Designing a minibinder for a PqqD family protein

The target is a PqqD family protein from Hyphomicrobiales: MSENEVNLSCCLELASKVTLKAMGESEGGVLLKLDSGEMYTVNDTTVAFLETLDGKTTLSDAVGRLHGIFDVDREILESDLTSIAGELLDQKLIRIA

The starting binder, and first template: QNFFNIEKVRKFNEKLINFFEKLIRKKVKDPKEAERYIKLLKEARGGSSSTVKDLRKILVNLL

All structures and effects on binding described here are computed predictions, not measurements.

Q: Binder Asn5 hydrogen-bonds through its backbone to target Asn43 and Thr46, Glu7 pairs backbones with target Thr41, and Arg56 bonds to target Gly37. Is changing Asn5 to Ala, Glu7 to Gln and Arg56 to Lys neutral for binding?

A: Yes, it is predicted to be neutral, so the template stays. Lys56 touches target Gly37 without the hydrogen bond. The bonds at positions 5 and 7 survive, presumably because they use the backbone.

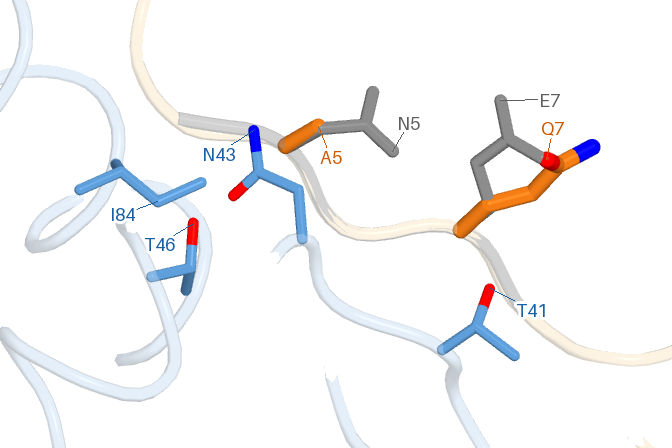
Asn5 to Ala and Glu7 to Gln near target Thr41, Asn43 and Thr46, with old side chains gray, new ones orange and target residues blue. Only one of the repeated predictions is pictured each time, with dashes for its possible hydrogen bonds; the text counts only contacts that most of the models share.

Q: Binder Phe4 nestles among target Thr45, Thr46, Leu66, Leu77, Asp80, Leu81 and Ile84. Is Phe4 to Leu, with Asn5 to Ala and Arg56 to Lys, better, worse or the same?

A: About the same, by prediction. Leu4 misses target Leu66 and Leu77 but keeps the rest, and Lys56 meets target Met39. Leucine apparently fills enough of this largely hydrophobic pocket.

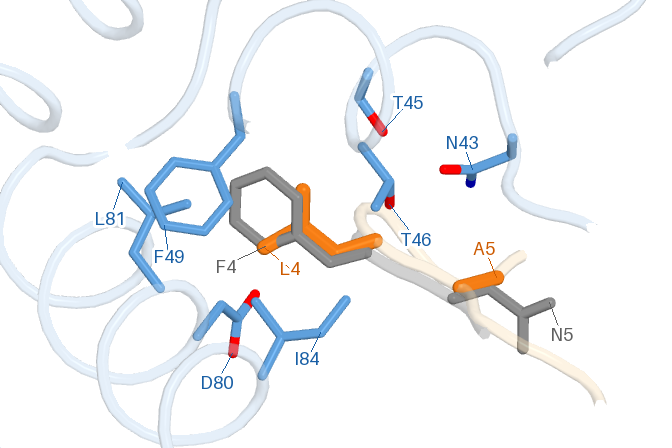
Phe4 to Leu and Asn5 to Ala near target Asn43, Leu81 and Ile84.

Q: Binder Val9 lies against target Met39 and Tyr40, and Leu63 against target Thr19, Lys21 and Leu32. Is it correct that Val9 to Trp and Leu63 to Phe, with Phe4 to Gly in the pocket, outperform the template?

A: No, the variant is predicted to do far worse. No reliable binding arrangement emerges, so contacts cannot explain it, although emptying the pocket is a plausible contributor.

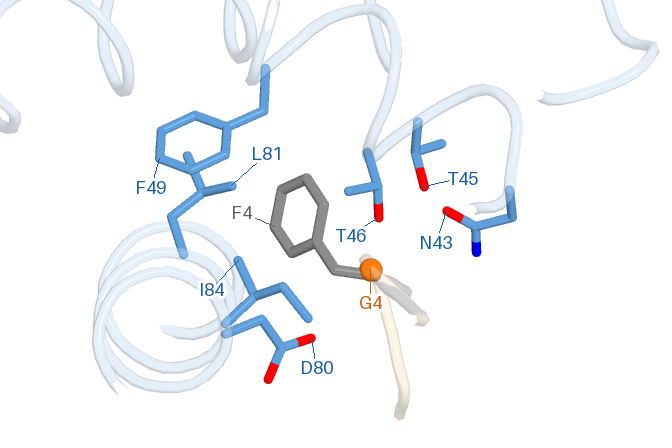
Phe4 to Gly, with target Thr46, Leu81 and Ile84.

Q: Binder Lys8 touches target Tyr40 and forms a salt bridge with target Glu38. Is Lys8 to Pro, with Asn5 to Ala and Arg56 to Lys, a gain or a loss?

A: Seemingly neither; the prediction is a wash. Pro8 keeps only the contact with target Tyr40, suggesting that the salt bridge is dispensable.

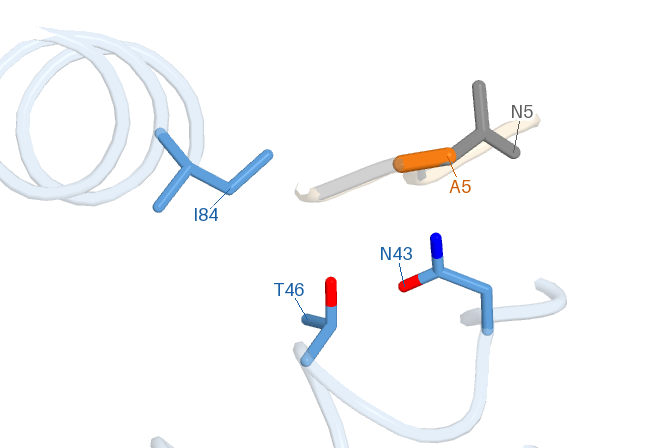
Asn5 to Ala near target Asn43, Thr46 and Ile84.

Q: Binder Val60 rests on target Leu32 and Leu34, while Leu23 has no steady target partner. Is combining Lys8 to Leu, Leu23 to Tyr and Val60 to Ala neutral?

A: Yes, neutral as modelled. Leu8 keeps target Tyr40, Tyr23 grazes target Lys21, and Ala60 keeps target Leu34. Neither the charge at position 8 nor the bulk at 60 appears essential.

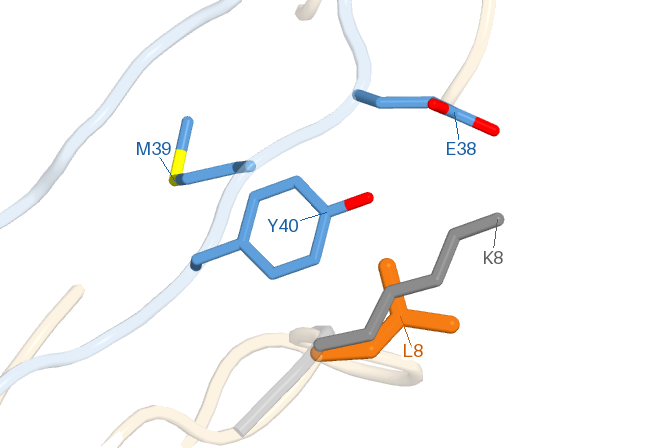
Lys8 to Leu near target Glu38 and Tyr40.

Q: Binder Phe19 touches target Met23, Arg56 bonds to target Gly37, and Leu59 brushes target Leu32 and Met39. Is a trial of Phe19 to Leu, Arg56 to Asp and Leu59 to Glu better, worse or the same?

A: Far worse, by prediction. The binder sits differently, with Leu19 on target Lys21 and Met23, Asp56 grazing target Thr41, and Glu59 hydrogen-bonded to target Asn43. Two acids may suit the original hydrophobic patch poorly.

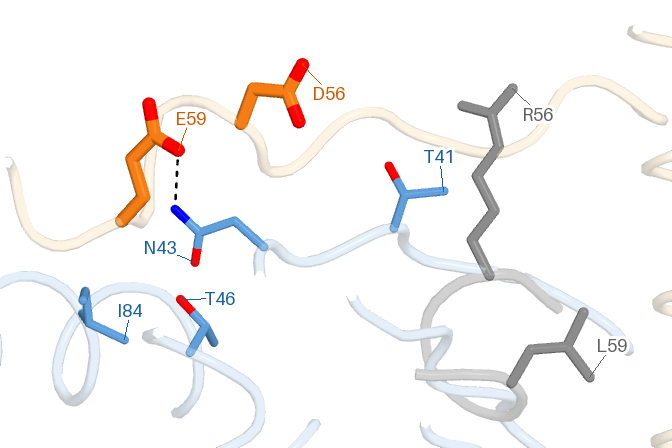
Arg56 to Asp and Leu59 to Glu near target Thr41 and Asn43, with the old binder laid onto the new pose.

Q: Binder Asn2 skims target Asn43, and Phe3 covers target Thr45, Phe70, Val72, Leu77 and Asp80. Is it correct that Asn2 to Tyr, Phe3 to Tyr and Phe19 to Thr outperform the template?

A: No, they are predicted to underperform. Tyr3 retains only backbone bonds, while Tyr2 takes over target Val72, Leu77 and Asp80, perhaps as an imperfect replacement. Thr19 still touches target Met23 but offers less hydrophobic surface.

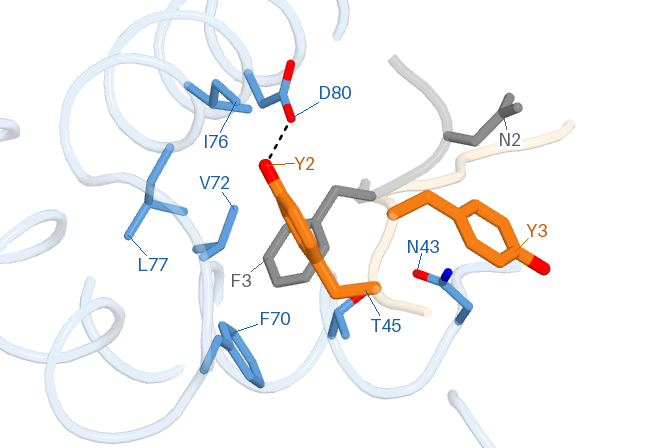
Phe3 to Tyr and Asn2 to Tyr near target Phe70, Val72, Leu77 and Asp80.

Q: Binder Ile6 sits among target Tyr40, Val42, Ile84 and Glu87. Is Ile6 to Gly, with Phe3 to Trp and Phe19 to Leu, a gain or a loss?

A: Seemingly a large loss in predicted binding. Gly6 makes only glancing contacts, Trp3 misses target Leu77 and Asp80, and Leu19 keeps target Met23. Lost hydrophobic packing and a more flexible strand may both contribute.

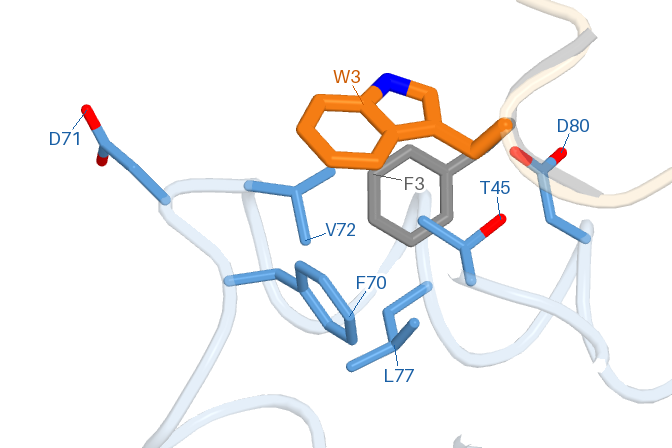
Phe3 to Trp near target Thr45, Phe70 and Val72.

Q: Binder Leu16 touches target Met23 and Thr41, and Phe20 touches target Met39. Is changing Phe3 to Ala, Leu16 to Met and Phe20 to Ile neutral?

A: No, it is predicted to be detrimental. Ala3 keeps only backbone bonds, Met16 shifts to target Val30 and Met39, and Ile20 loses steady contact. Removing two aromatic rings probably leaves less surface buried.

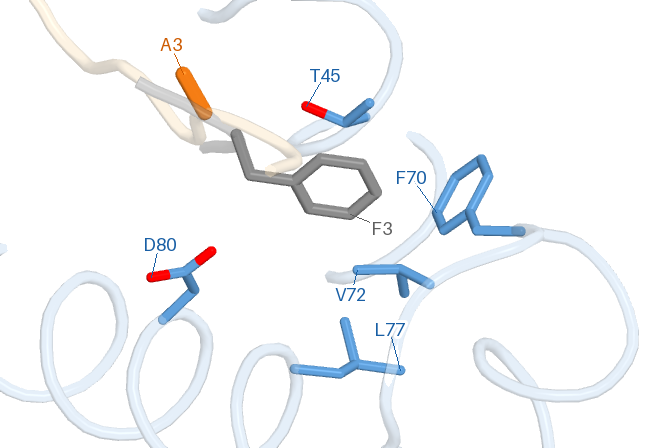
Phe3 to Ala near target Phe70, Val72 and Leu77.

Q: Binder Glu7 and Lys8 run along target Glu38, Tyr40 and Thr41, while Leu55 makes no steady contact. Is a trial of Glu7 to Gln, Lys8 to Pro and Leu55 to Ile better, worse or the same?

A: Better, by prediction, and all three substitutions enter the template. Gln7 keeps its backbone bond, Pro8 rests on target Tyr40, and Ile55 stays off the interface. Binder Phe19 additionally reaches target Lys21. Proline might stiffen the strand, but Pro8 and Gln7 each appear in neutral trials, so the cause is unclear.

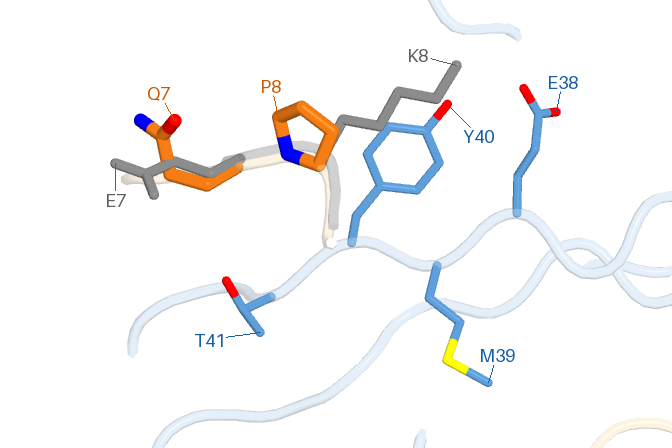
Lys8 to Pro and Glu7 to Gln near target Glu38, Tyr40 and Thr41.

Q: Binder Phe4 fills its pocket, whereas Arg10 and Pro31 lack steady target contacts. Is it correct that Phe4 to Leu, Arg10 to Asn and Pro31 to Lys outperform the new template?

A: No, predicted performance is on par, and the template stays. Leu4 again gives up target Leu66 and Leu77, apparently at little cost.

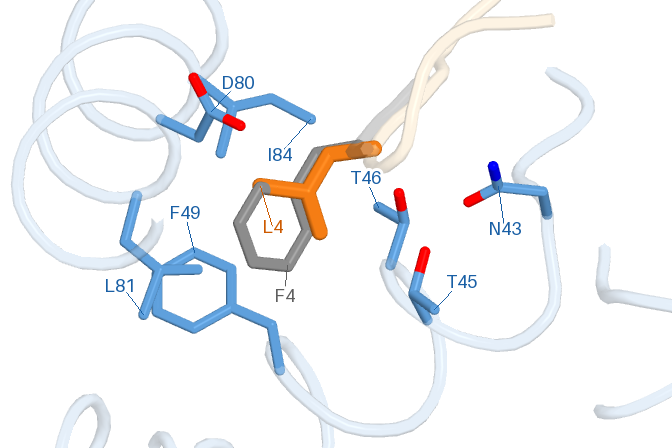
Phe4 to Leu near target Thr46, Leu81 and Ile84.

Q: Binder Phe3 and Phe4 both touch target Leu77, and Phe19 spans target Lys21 and Met23. Is changing Phe3 to Tyr, Phe4 to Ala and Phe19 to Trp a gain or a loss?

A: A large loss, as modelled. Tyr3 loses steady contact and Ala4 only brushes target Asn43, while Trp19 keeps both partners. The loop seems to have lost its anchor.

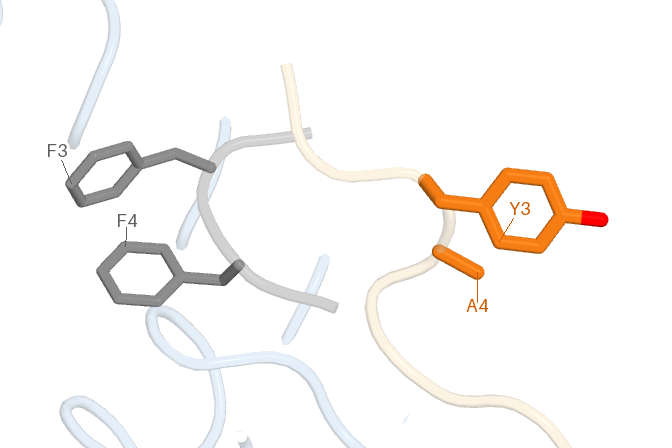
Phe4 to Ala and Phe3 to Tyr, with the old binder laid onto the new pose and no target residue close enough to draw.

Q: Binder Leu63 now touches target Lys21 and Leu32. Is Leu63 to Phe neutral when joined by Phe19 to Asn and, in the pocket, Phe4 to Arg?

A: No, it is predicted to be highly detrimental. Arg4 trades pocket packing for a salt bridge with target Asp80, probably because burying a charge is costly. Asn19 keeps only target Met23, and Phe63 adds target Thr19.

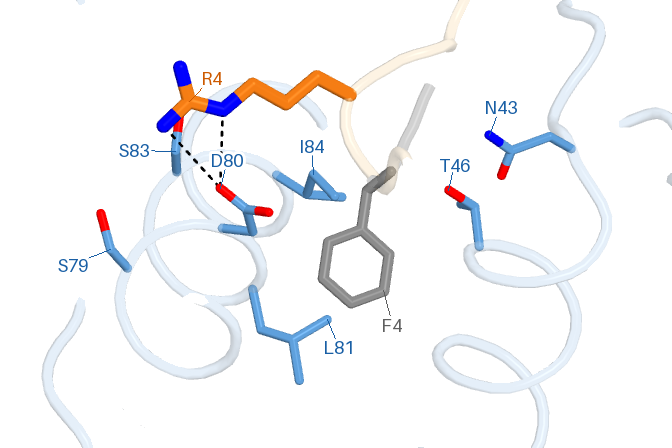
Phe4 to Arg near target Asp80, Leu81 and Ile84.

Q: Binder Phe4 and Ile6 share target Ile84, and Gln7 pairs with target Thr41. Is a trial of Phe4 to Tyr, Ile6 to Tyr and Gln7 to Lys better, worse or the same?

A: Worse, by prediction. Tyr4 leaves much of the pocket and hydrogen-bonds to target Ser83 and Glu87. Tyr6 also bonds to target Glu87, and Lys7 keeps the backbone pairing. The new polar bonds apparently fail to repay the lost burial.

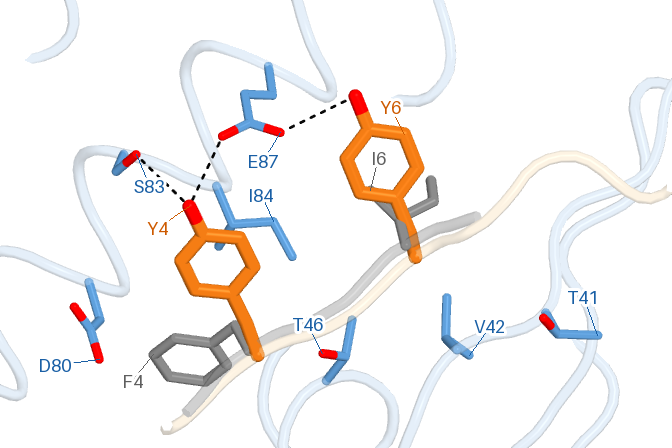
Phe4 to Tyr and Ile6 to Tyr near target Ser83, Ile84 and Glu87.

Q: Binder Phe19 and Leu63 share target Lys21, while Arg56 contacts target Gly37 and Met39. Is it correct that Phe19 to Ile, Arg56 to Tyr and Leu63 to Trp outperform the template?

A: No, they are predicted to underperform by far. Ile19 keeps only target Met23, Tyr56 meets target Leu32, Gly37 and Met39 without a hydrogen bond, and Trp63 lies on target Lys21 and Met23. Binder Lys15 and Leu16 lose target Met23, suggesting that the first helix is unsettled.

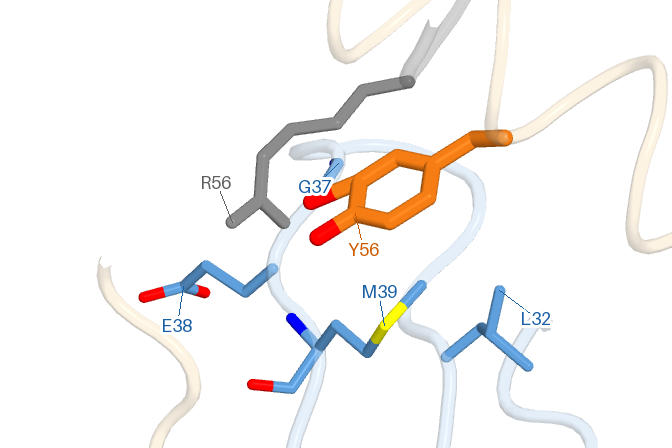
Arg56 to Tyr near target Leu32, Gly37 and Met39.

Q: Binder Asp54 has no steady target partner, Arg56 bonds to target Gly37, and Val60 touches target Leu32 and Leu34. Is changing Asp54 to Glu, Arg56 to Lys and Val60 to Ala a gain or a loss?

A: Seemingly a large gain in predicted binding, and all three enter the template. Glu54 stays off the interface, Lys56 keeps target Met39, Ala60 keeps target Leu34, and binder Phe20 gains target Val30. Smaller side chains might let the helices settle, but Lys56 and Ala60 each appear in neutral trials, and the contacts hardly explain so large a gain.

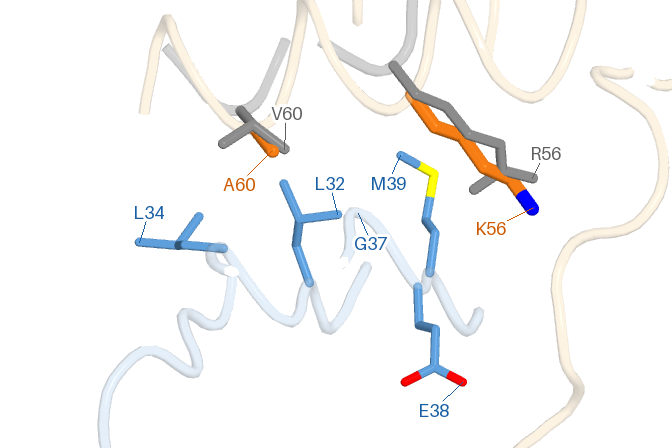
Val60 to Ala and Arg56 to Lys near target Leu32, Leu34 and Met39.

Q: Binder Phe4 occupies the pocket, Asn5 bonds to target Asn43 and Thr46, and Gly46 makes no steady contact. Is changing Phe4 to Leu, Asn5 to Ala and Gly46 to Ala neutral?

A: Yes, neutral as computed, so the template stays. Ala46 remains off the interface, Ala5 preserves the backbone bonds, and Leu4 again seems to fill enough of the pocket.

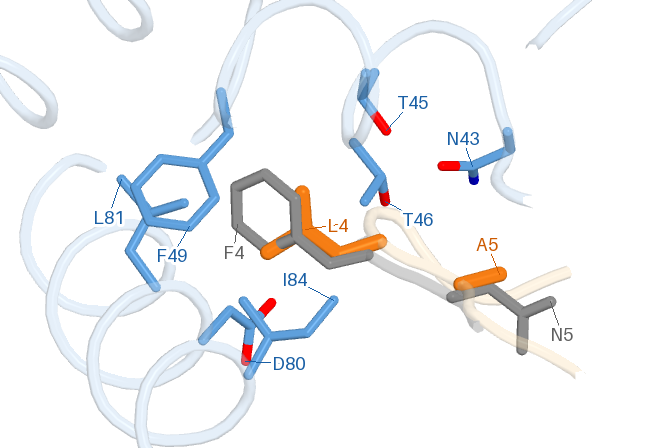
Phe4 to Leu and Asn5 to Ala near target Asn43, Thr46 and Ile84.

The best design, predicted to bind far better than the start, carries Glu7 to Gln, Lys8 to Pro, Asp54 to Glu, Leu55 to Ile, Arg56 to Lys and Val60 to Ala: QNFFNIQPVRKFNEKLINFFEKLIRKKVKDPKEAERYIKLLKEARGGSSSTVKEIKKILANLL

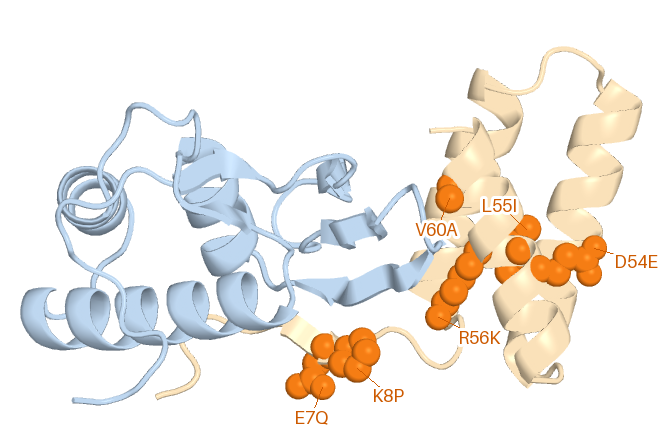
The final complex, with the target pale blue, the binder pale orange and the changed side chains as orange spheres.

The predictions favor a hydrophobic anchor: binder Phe3 against target Phe70 and Val72, Phe or Leu at position 4 against target Leu81 and Ile84, and Ile6 against target Tyr40 and Val42. Binder positions 5, 7 and 9 pair backbones with the target, and positions 5, 7 and 8 tolerate other side chains. On the helices, the predictions favor keeping binder Leu16, Phe19 and Phe20 over target Met23, Val30 and Met39, with Lys56 and Ala60 together.

They disfavor variants with tiny, polar or charged residues at binder position 4, glycine at 6, replacements for Phe3 or Phe19, acids at 56 and 59, or aromatics at 63. These substitutions all come in combinations, so their individual costs remain inferences.